# Side-chain swaps in a nanobody against a bacterial UxaA family hydrolase

The target was a bacterial UxaA family hydrolase, possibly a single domain of it: MNDLITSKNNSLGSGYLRADGRKGIRNIVLIVYLVECARHVAQKIALQFDEQQVQMIGFSGCYPNSYAERMMHSLCTQPNVGAVLLVSLGCESFNGSSLLKHVEASNRPVKLVGIQQTGGTKMAIEEGKQFITFALAQLDQVP

The starting nanobody, numbered sequentially along its chain, was: QVQLQESGGGLVQPGGSLRLSCAASGTISSRRSYGWYRQAPGKERELVASIYPGDFTNYAESVEGRFTISRDNVKNTLYLQMNSLKPEDTAMYYCRDQNSQSWGQGTQVTVSS

Predicted starting complex, target first:
């Protein structure tokens, strides 16, 4: 098995995944904030879960460059990532639909929660929490 | 475009039951997630129940064991069965397609003695 792939499976400071242990590969859920203003919602969701299972990343500022966007697409589809929650404000210039479709095409659970579209931060936190709970339950059932 | 229409609300005594329906003009998909929400007077809207692909369900703690969310893909309808109703369940109830951010008009449930 390719050691380089194994060493790259852990993008957020968790331990490394081992390519030779199919049942020993840890699967994490990523929470991705798509704009800095959505970070506090993403953080409040992440704090409700074990940080070894749920990791948070996102874009600093309002206008990520094309390199940051491509990196995010790659990070969300890494082998150690089992599901993705995208958190947007709803009016930012970065359109989360492209990232959502990219992750969907990889056959892993993904959801986009827009703070404005859900009716505010409290509702967005609750919808995000319920999706992560569903996602973690799905990952535990993979043999 | 999909339109959502709630029905089945009404006045009921404590301990009673109601079944709410949410009809879609399009398709209720087994690949999407849906939710029931409620908003009592003077309160923020809250999520009551969600249904996910594979019929995985989640409930708010205040309704677990009393309410059941389900869907019928043939009739394109989402349901909320509410049993053992309490006065604190009094609220306007809404269904929503959680993937498209669509809201229904709401149906009033009033539980009073």
């Amino acid at each position: 098995m390719n050691d380089l792939i194994t060493s790259k499976n852990n993008s957020l400071g968790s331990g490394y995944l081992r390519a030779d242990g199919r049942k020993g590969i840890r699967n994490i859920v990523l929470i991705v904030y798509l704009v800095e203003c959505a970070r506090h919602v993403a953080q409040k969701i992440a704090l409700q879960f074990d940080e070894q299972q749920v990791q948070m990343i996102g874009f600093s500022g309002c206008y990520p460059n094309s390199y940051a966007e491509r990196m995010m697409h790659s990070l969300c589809t890494q082998p150690n990532v089992g599901a993705v929650l995208l958190v947007s404000l709803g009016c930012e210039s970065f359109n989360g639909s492209s990232l959502l479709k990219h992750v969907e095409a990889s056959n892993r659970p993904v959801k986009l929660v827009g703070i404005q579209q859900t009716g505010g931060t409290k509702m967005a936190i609750e919808e995000g929490k319920q999706f992560i709970t569903f996602a973690l339950a799905q990952l535990d059932q993979v043999p | 475009q999909v339109q959502l229409q709630e029905s089945g609300g009404g006045l009921v005594q404590p301990g009673g039951s109601l079944r709410l329906s949410c009809a879609a003009s399009g398709t209720i998909s087994s690949r999407r997630s849906y939710g029931w929400y409620r908003q009592a007077p003077g309160k923020e809207r809250e999520l009551v129940a969600s249904i996910y692909p594979g019929d995985f369900t989640n409930y708010a703690e205040s309704v677990e064991g009393r309410f059941t969310i389900s869907r019928d893909n043939v009739k394109n309808t989402l349901y909320l069965q509410m049993n053992s109703l309490k006065p604190e369940d009094t609220a306007m109830y809404y269904c929503r397609d959680q993937n498209s951010q669509s809201w229904g008009q709401g149906t009033q449930v009033t539980v009073s003695s």

All structures and binding outcomes described here were predicted by computation, and none was measured in an assay.

## 1. Y52N and N58R

The first candidate made two CDR2 swaps, Y52N and N58R. Y52 had rested against target Q130, F131 and F134 and hydrogen-bonded to the F131 backbone, while N58 touched Q130. The variant was expected to bind far less tightly than the starting design, which remained the baseline. It could not be placed reliably on the target, perhaps because asparagine covered the two phenylalanines poorly.

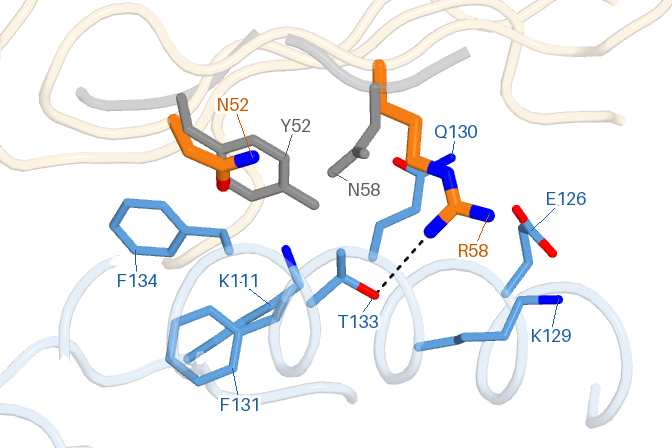
Y52N and N58R near target Q130, F131 and F134, with old side chains gray, new ones orange and target residues blue. In every panel, a dashed line is a polar contact in that particular model; the discussion ignores those that don't recur across predictions.

## 2. S50Y and N58T

S50Y and N58T replaced two CDR2 residues that met target Q130, the serine through a hydrogen bond. Scoring the pair suggested much poorer predicted binding, and the baseline stood. No dependable pose emerged, and tyrosine may have been too bulky for the serine's place.

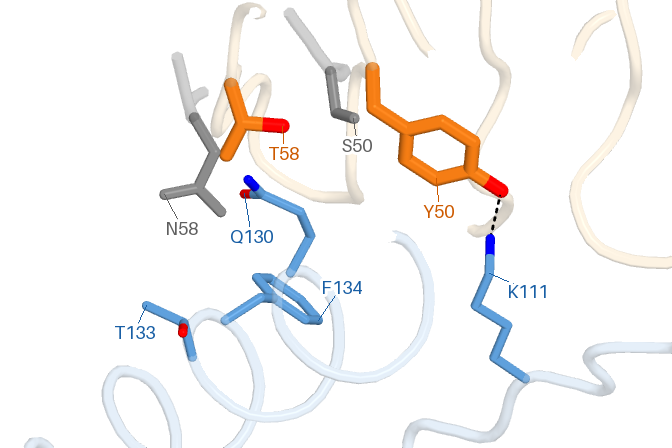
S50Y and N58T beside target Q130, T133 and F134.

## 3. F56Y and N58V

F56Y altered the CDR2 ring lying on target F134 and A137, and N58V the neighbour of target Q130. Predicted binding moved sharply upward, and this candidate became the baseline. Y56 kept both contacts, V58 reached target T133 as well as Q130, and binder S50 gained a backbone hydrogen bond with Q130. Valine's compact nonpolar branch plausibly suited the helix surface, although neither swap was tested alone.

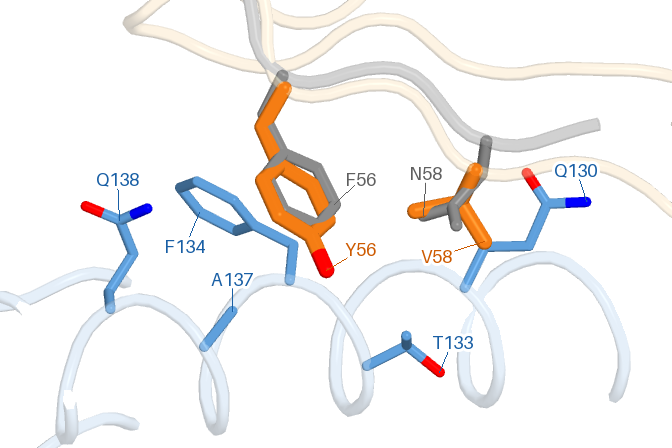
F56Y and N58V with target Q130, T133, F134 and A137.

## 4. S33R and Y52V

S33R changed a CDR1 residue that grazed target K111, while Y52V removed the ring on target Q130, F131 and F134. Carrying both, the nanobody was predicted to be a far weaker binder, and neither was kept. Its placement was uncertain. Valine may have been too small to replace the ring, or arginine may have been repelled by the target lysine.

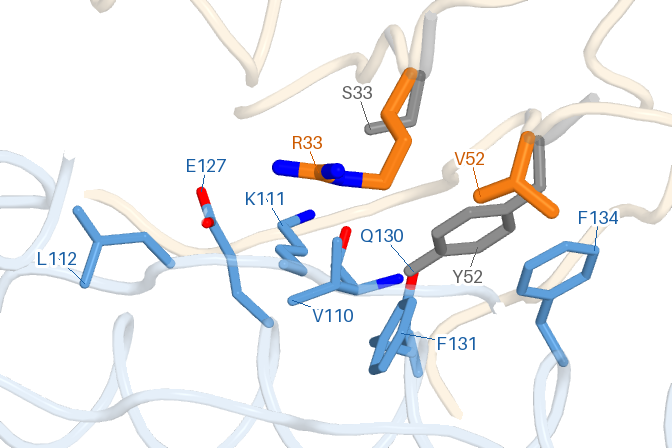
S33R and Y52V, laid onto the baseline pose, near target K111, Q130, F131 and F134.

## 5. Y52F and Q101E

Y52F removed the hydroxyl bonded to the target F131 backbone, and Q101E put a charge on the CDR3 residue touching target Q117. With these swaps, the complex was expected to form more readily, and both entered the baseline. F52 still covered target Q130, F131 and F134, E101 stayed on Q117, and binder P53 now met F134. The hydrogen bond thus appeared dispensable, possibly because it did not repay the cost of taking a hydroxyl out of water.

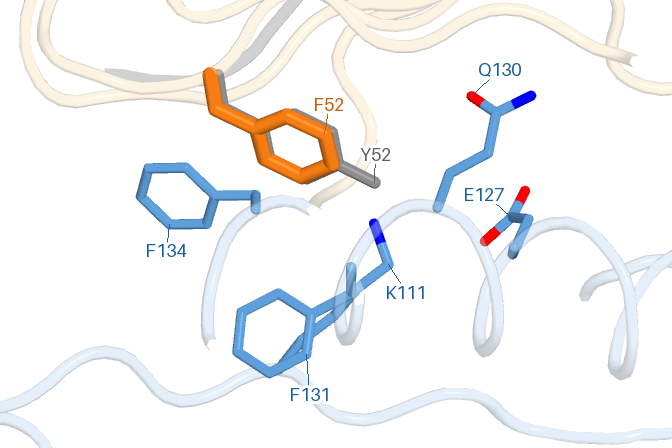
Y52F beside target Q130, F131 and F134.

## 6. Y56M and E101L

Y56M replaced the ring on target F134 and A137, and E101L the glutamate on target Q117. This variant was expected to bind far less tightly than the baseline and was dropped. Both new residues kept the same partners, so the contacts did not explain the loss. Flexible methionine may have been a poor substitute for a flat, rigid ring.

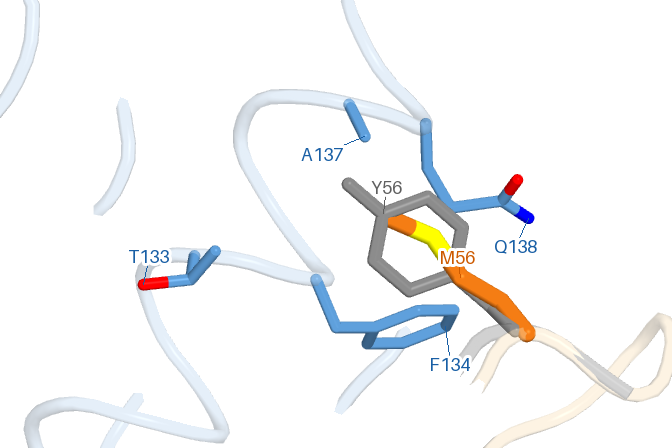
Y56M beside target F134 and A137.

## 7. S33V and N99D

S33V in CDR1 and N99D in CDR3 changed residues with no lasting target contact. Scoring suggested better predicted binding, and the pair joined the baseline. V33 only brushed target K111, and D99 target Q117. Binder L47 gained a backbone hydrogen bond with target E126 and binder Q98 settled against target E127, while binder Y37 and P53 lost their packing on E127 and F134, respectively. The benefit may therefore have come indirectly, through a small shift in seating.

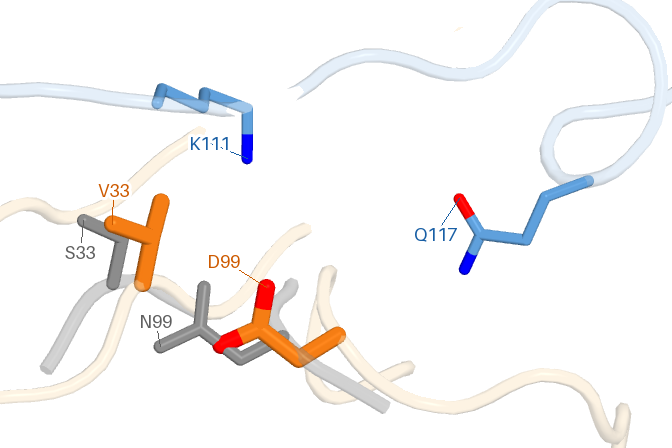
S33V and N99D with target K111 and Q117.

## 8. F52T and Y56F

F52T removed the ring on target Q130, F131 and F134, and Y56F took the hydroxyl off the ring on F134 and A137. Predicted binding went steeply downward, leaving the baseline unchanged. No reliable complex was modelled. Losing a whole ring seemed a likelier cause than losing a hydroxyl.

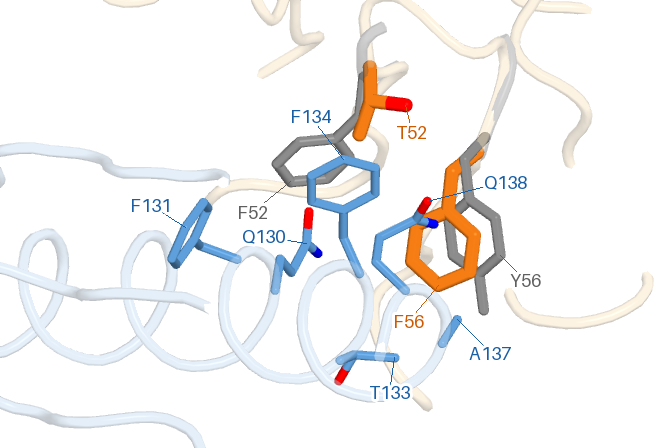
F52T and Y56F, laid onto the baseline pose, near target Q130, F131, F134 and A137.

## 9. S100T and E101Q

S100T and E101Q changed two CDR3 residues, the first skimming target Q117 and the second resting on it. Carrying them, the nanobody was predicted to bind about as well as the baseline, which was retained. T100 made no steady contact, and Q101 stayed on target Q117. The charge at binder position 101 apparently mattered little, which pointed tentatively to Y52F as the useful swap in candidate 5.

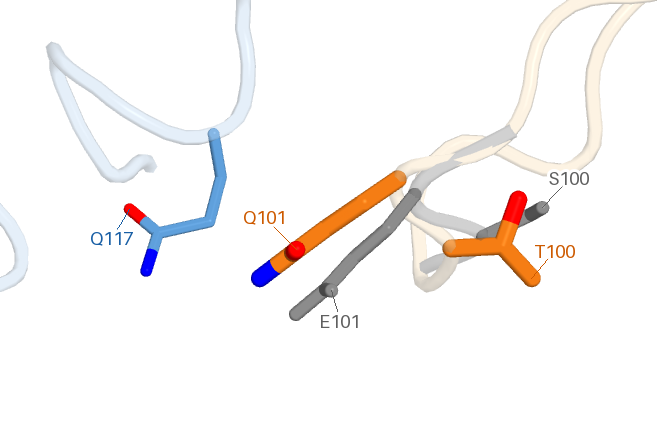
S100T and E101Q beside target Q117.

## 10. F52H and V58N

F52H and V58N put polar groups in place of the ring on target Q130, F131 and F134 and the valine on Q130 and T133. With both, the complex was expected to form far less readily, and the baseline held. The pose was unresolved. Histidine is aromatic but smaller and more polar than phenylalanine, so either swap could have weakened the nonpolar packing.

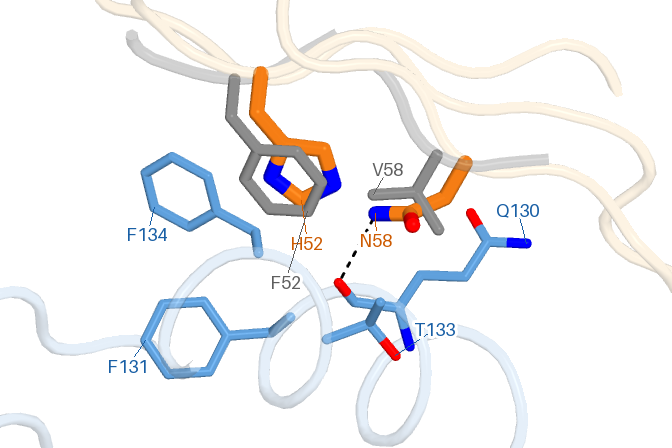
F52H and V58N with target Q130, F131, T133 and F134.

## 11. F52Y and V58T

F52Y and V58T each introduced a hydroxyl, one at the contact with target Q130, F131 and F134, the other at that with Q130 and T133. The variant was predicted to bind far less tightly and was set aside. The packing partners persisted, Y52 bonded to the target F131 backbone and T58 to Q130, but binder L47 lost its backbone bond with target E126. Here, added hydrogen bonds seemed not to compensate for burying polar groups.

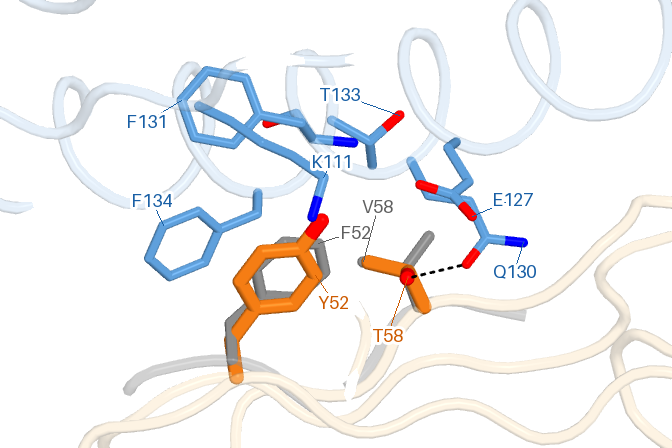
F52Y and V58T near target Q130, F131, T133 and F134.

## 12. Y56H and R96Y

Y56H changed the ring on target F134 and A137, while R96Y removed the CDR3 salt bridge to target E127. Scoring pointed to much poorer predicted binding, so neither swap was adopted. The model settled on no trustworthy pose. The missing charge pair was a plausible cause, though the smaller, more polar ring could also have contributed.

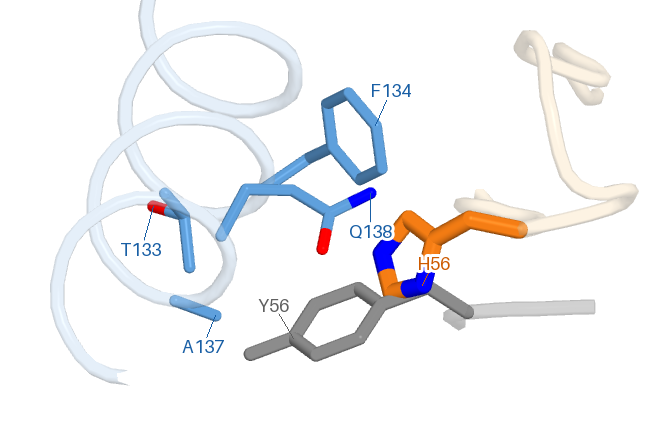
Y56H beside target F134 and A137.

## 13. D55N and D99N

D55N and D99N neutralized two aspartates, the first in CDR2 without a steady contact, the second just reaching target Q117. The predicted direction of binding was downward, and both aspartates stayed. Neither asparagine held a contact, and the L47 backbone bond with target E126 and the Q98 packing on target E127 disappeared. Both had arrived in candidate 7, suggesting that binder D99 helped sustain them.

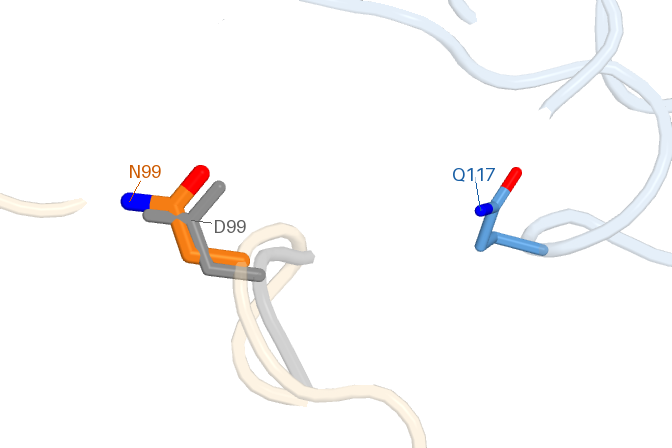
D99N beside target Q117.

## 14. F52K and S100N

F52K replaced the ring on target Q130, F131 and F134, and S100N a serine lightly touching target Q117. Carrying these swaps, the nanobody was expected to be a far weaker binder, and the baseline remained. No convincing pose was found, probably because a charged lysine was ill suited to the target's phenylalanines.

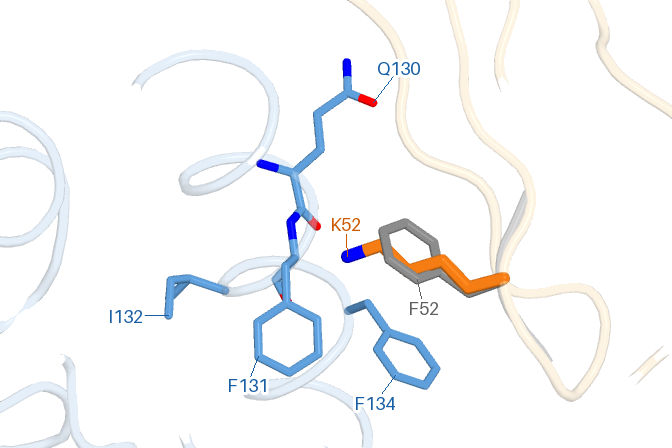
F52K, laid onto the baseline pose, near target Q130, F131 and F134.

## 15. S50A and Q98F

S50A removed a hydroxyl bonded to target Q130, and Q98F a glutamine that hydrogen-bonded to target K111 and lay against E127. After these swaps, the complex was predicted to form far less readily, and both were discarded. Its geometry was uncertain, but neither new side chain could make the original hydrogen bond, so either loss may have mattered.

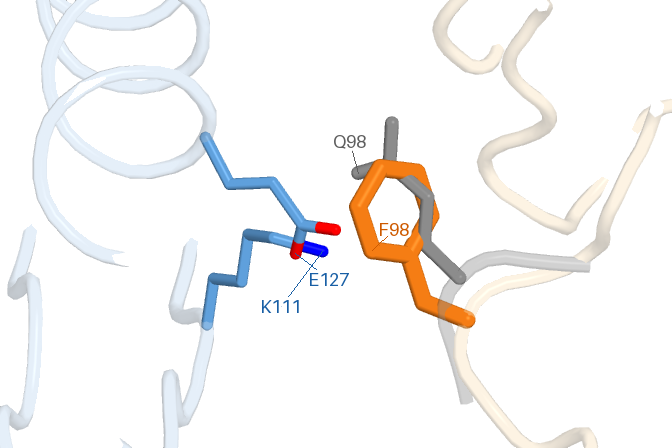
Q98F, laid onto the baseline pose, near target K111 and E127.

## 16. F52Y and Y56F

F52Y and Y56F moved a hydroxyl from the ring on target F134 and A137 to the ring on Q130, F131 and F134. The variant was expected to bind less tightly and was not kept. Both rings retained their partners, Y52 regained its bond to the target F131 backbone, and binder W103 met target M123, but binder L47 lost its backbone bond with target E126. Together with candidates 5 and 11, this suggested a preference for phenylalanine at position 52.

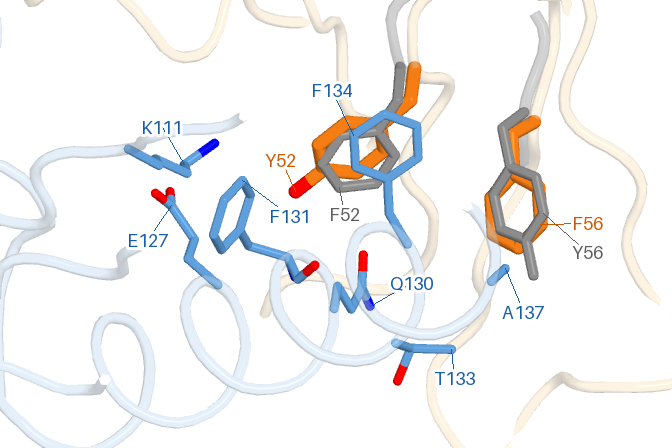
F52Y and Y56F with target Q130, F131, F134 and A137.

## 17. V58I and Y59T

V58I enlarged the residue on target Q130 and T133, and Y59T shortened a CDR2 neighbour that grazed Q130. Scoring indicated poorer predicted binding, and the baseline stood. I58 additionally reached target F134 and T59 still grazed Q130, but binder L47 and S50 lost their backbone bonds with target E126 and Q130. The larger isoleucine may have nudged the nanobody off the helix, though Y59T could have shared responsibility.

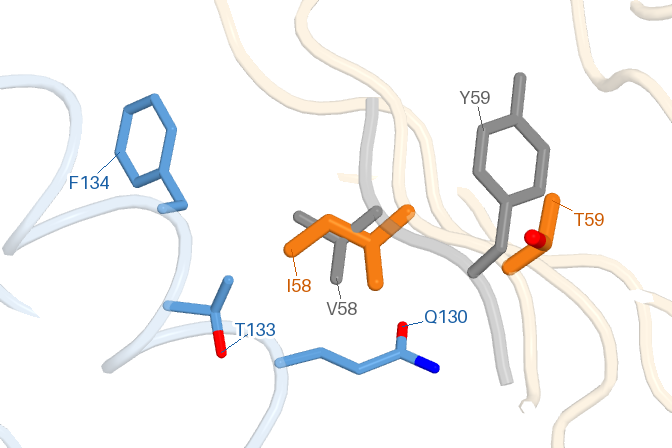
V58I and Y59T beside target Q130, T133 and F134.

## The final design and the target's preferences

The best design was candidate 7, which carried S33V, Y52F, F56Y, N58V, N99D and Q101E. It was predicted to bind far better than the starting nanobody, through a confidently modelled interface.

Its sequence was: QVQLQESGGGLVQPGGSLRLSCAASGTISSRRVYGWYRQAPGKERELVASIFPGDYTVYAESVEGRFTISRDNVKNTLYLQMNSLKPEDTAMYYCRDQDSESWGQGTQVTVSS

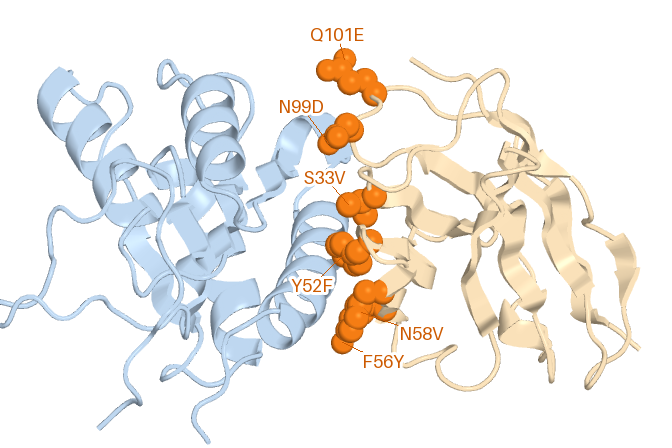
The final complex, with the target pale blue, the binder pale orange and the side chains that differ from the start as orange spheres.

The predictions favored a largely nonpolar CDR2 surface against the target helix from Q130 to A137. On the binder, this meant phenylalanine at 52, a tyrosine ring at 56 and a compact valine at 58. Around them, they favored keeping three polar links: binder S50 to target Q130, binder R96 to target E127 and binder Q98 to target K111. Binder D99 seemed to help indirectly, while position 101 accepted glutamate or glutamine. Framework residues Y37, E44, R45 and L47, never varied, covered target K122, M123, E126 and E127.

The predictions disfavored small, polar or charged residues at binder position 52, methionine or histidine at 56, polar or larger residues at 58, and removal of the polar links. Because all swaps came in pairs, these preferences remained inferences. Across the CDR2 surface, well-fitted packing appeared to count for more than additional side-chain hydrogen bonds.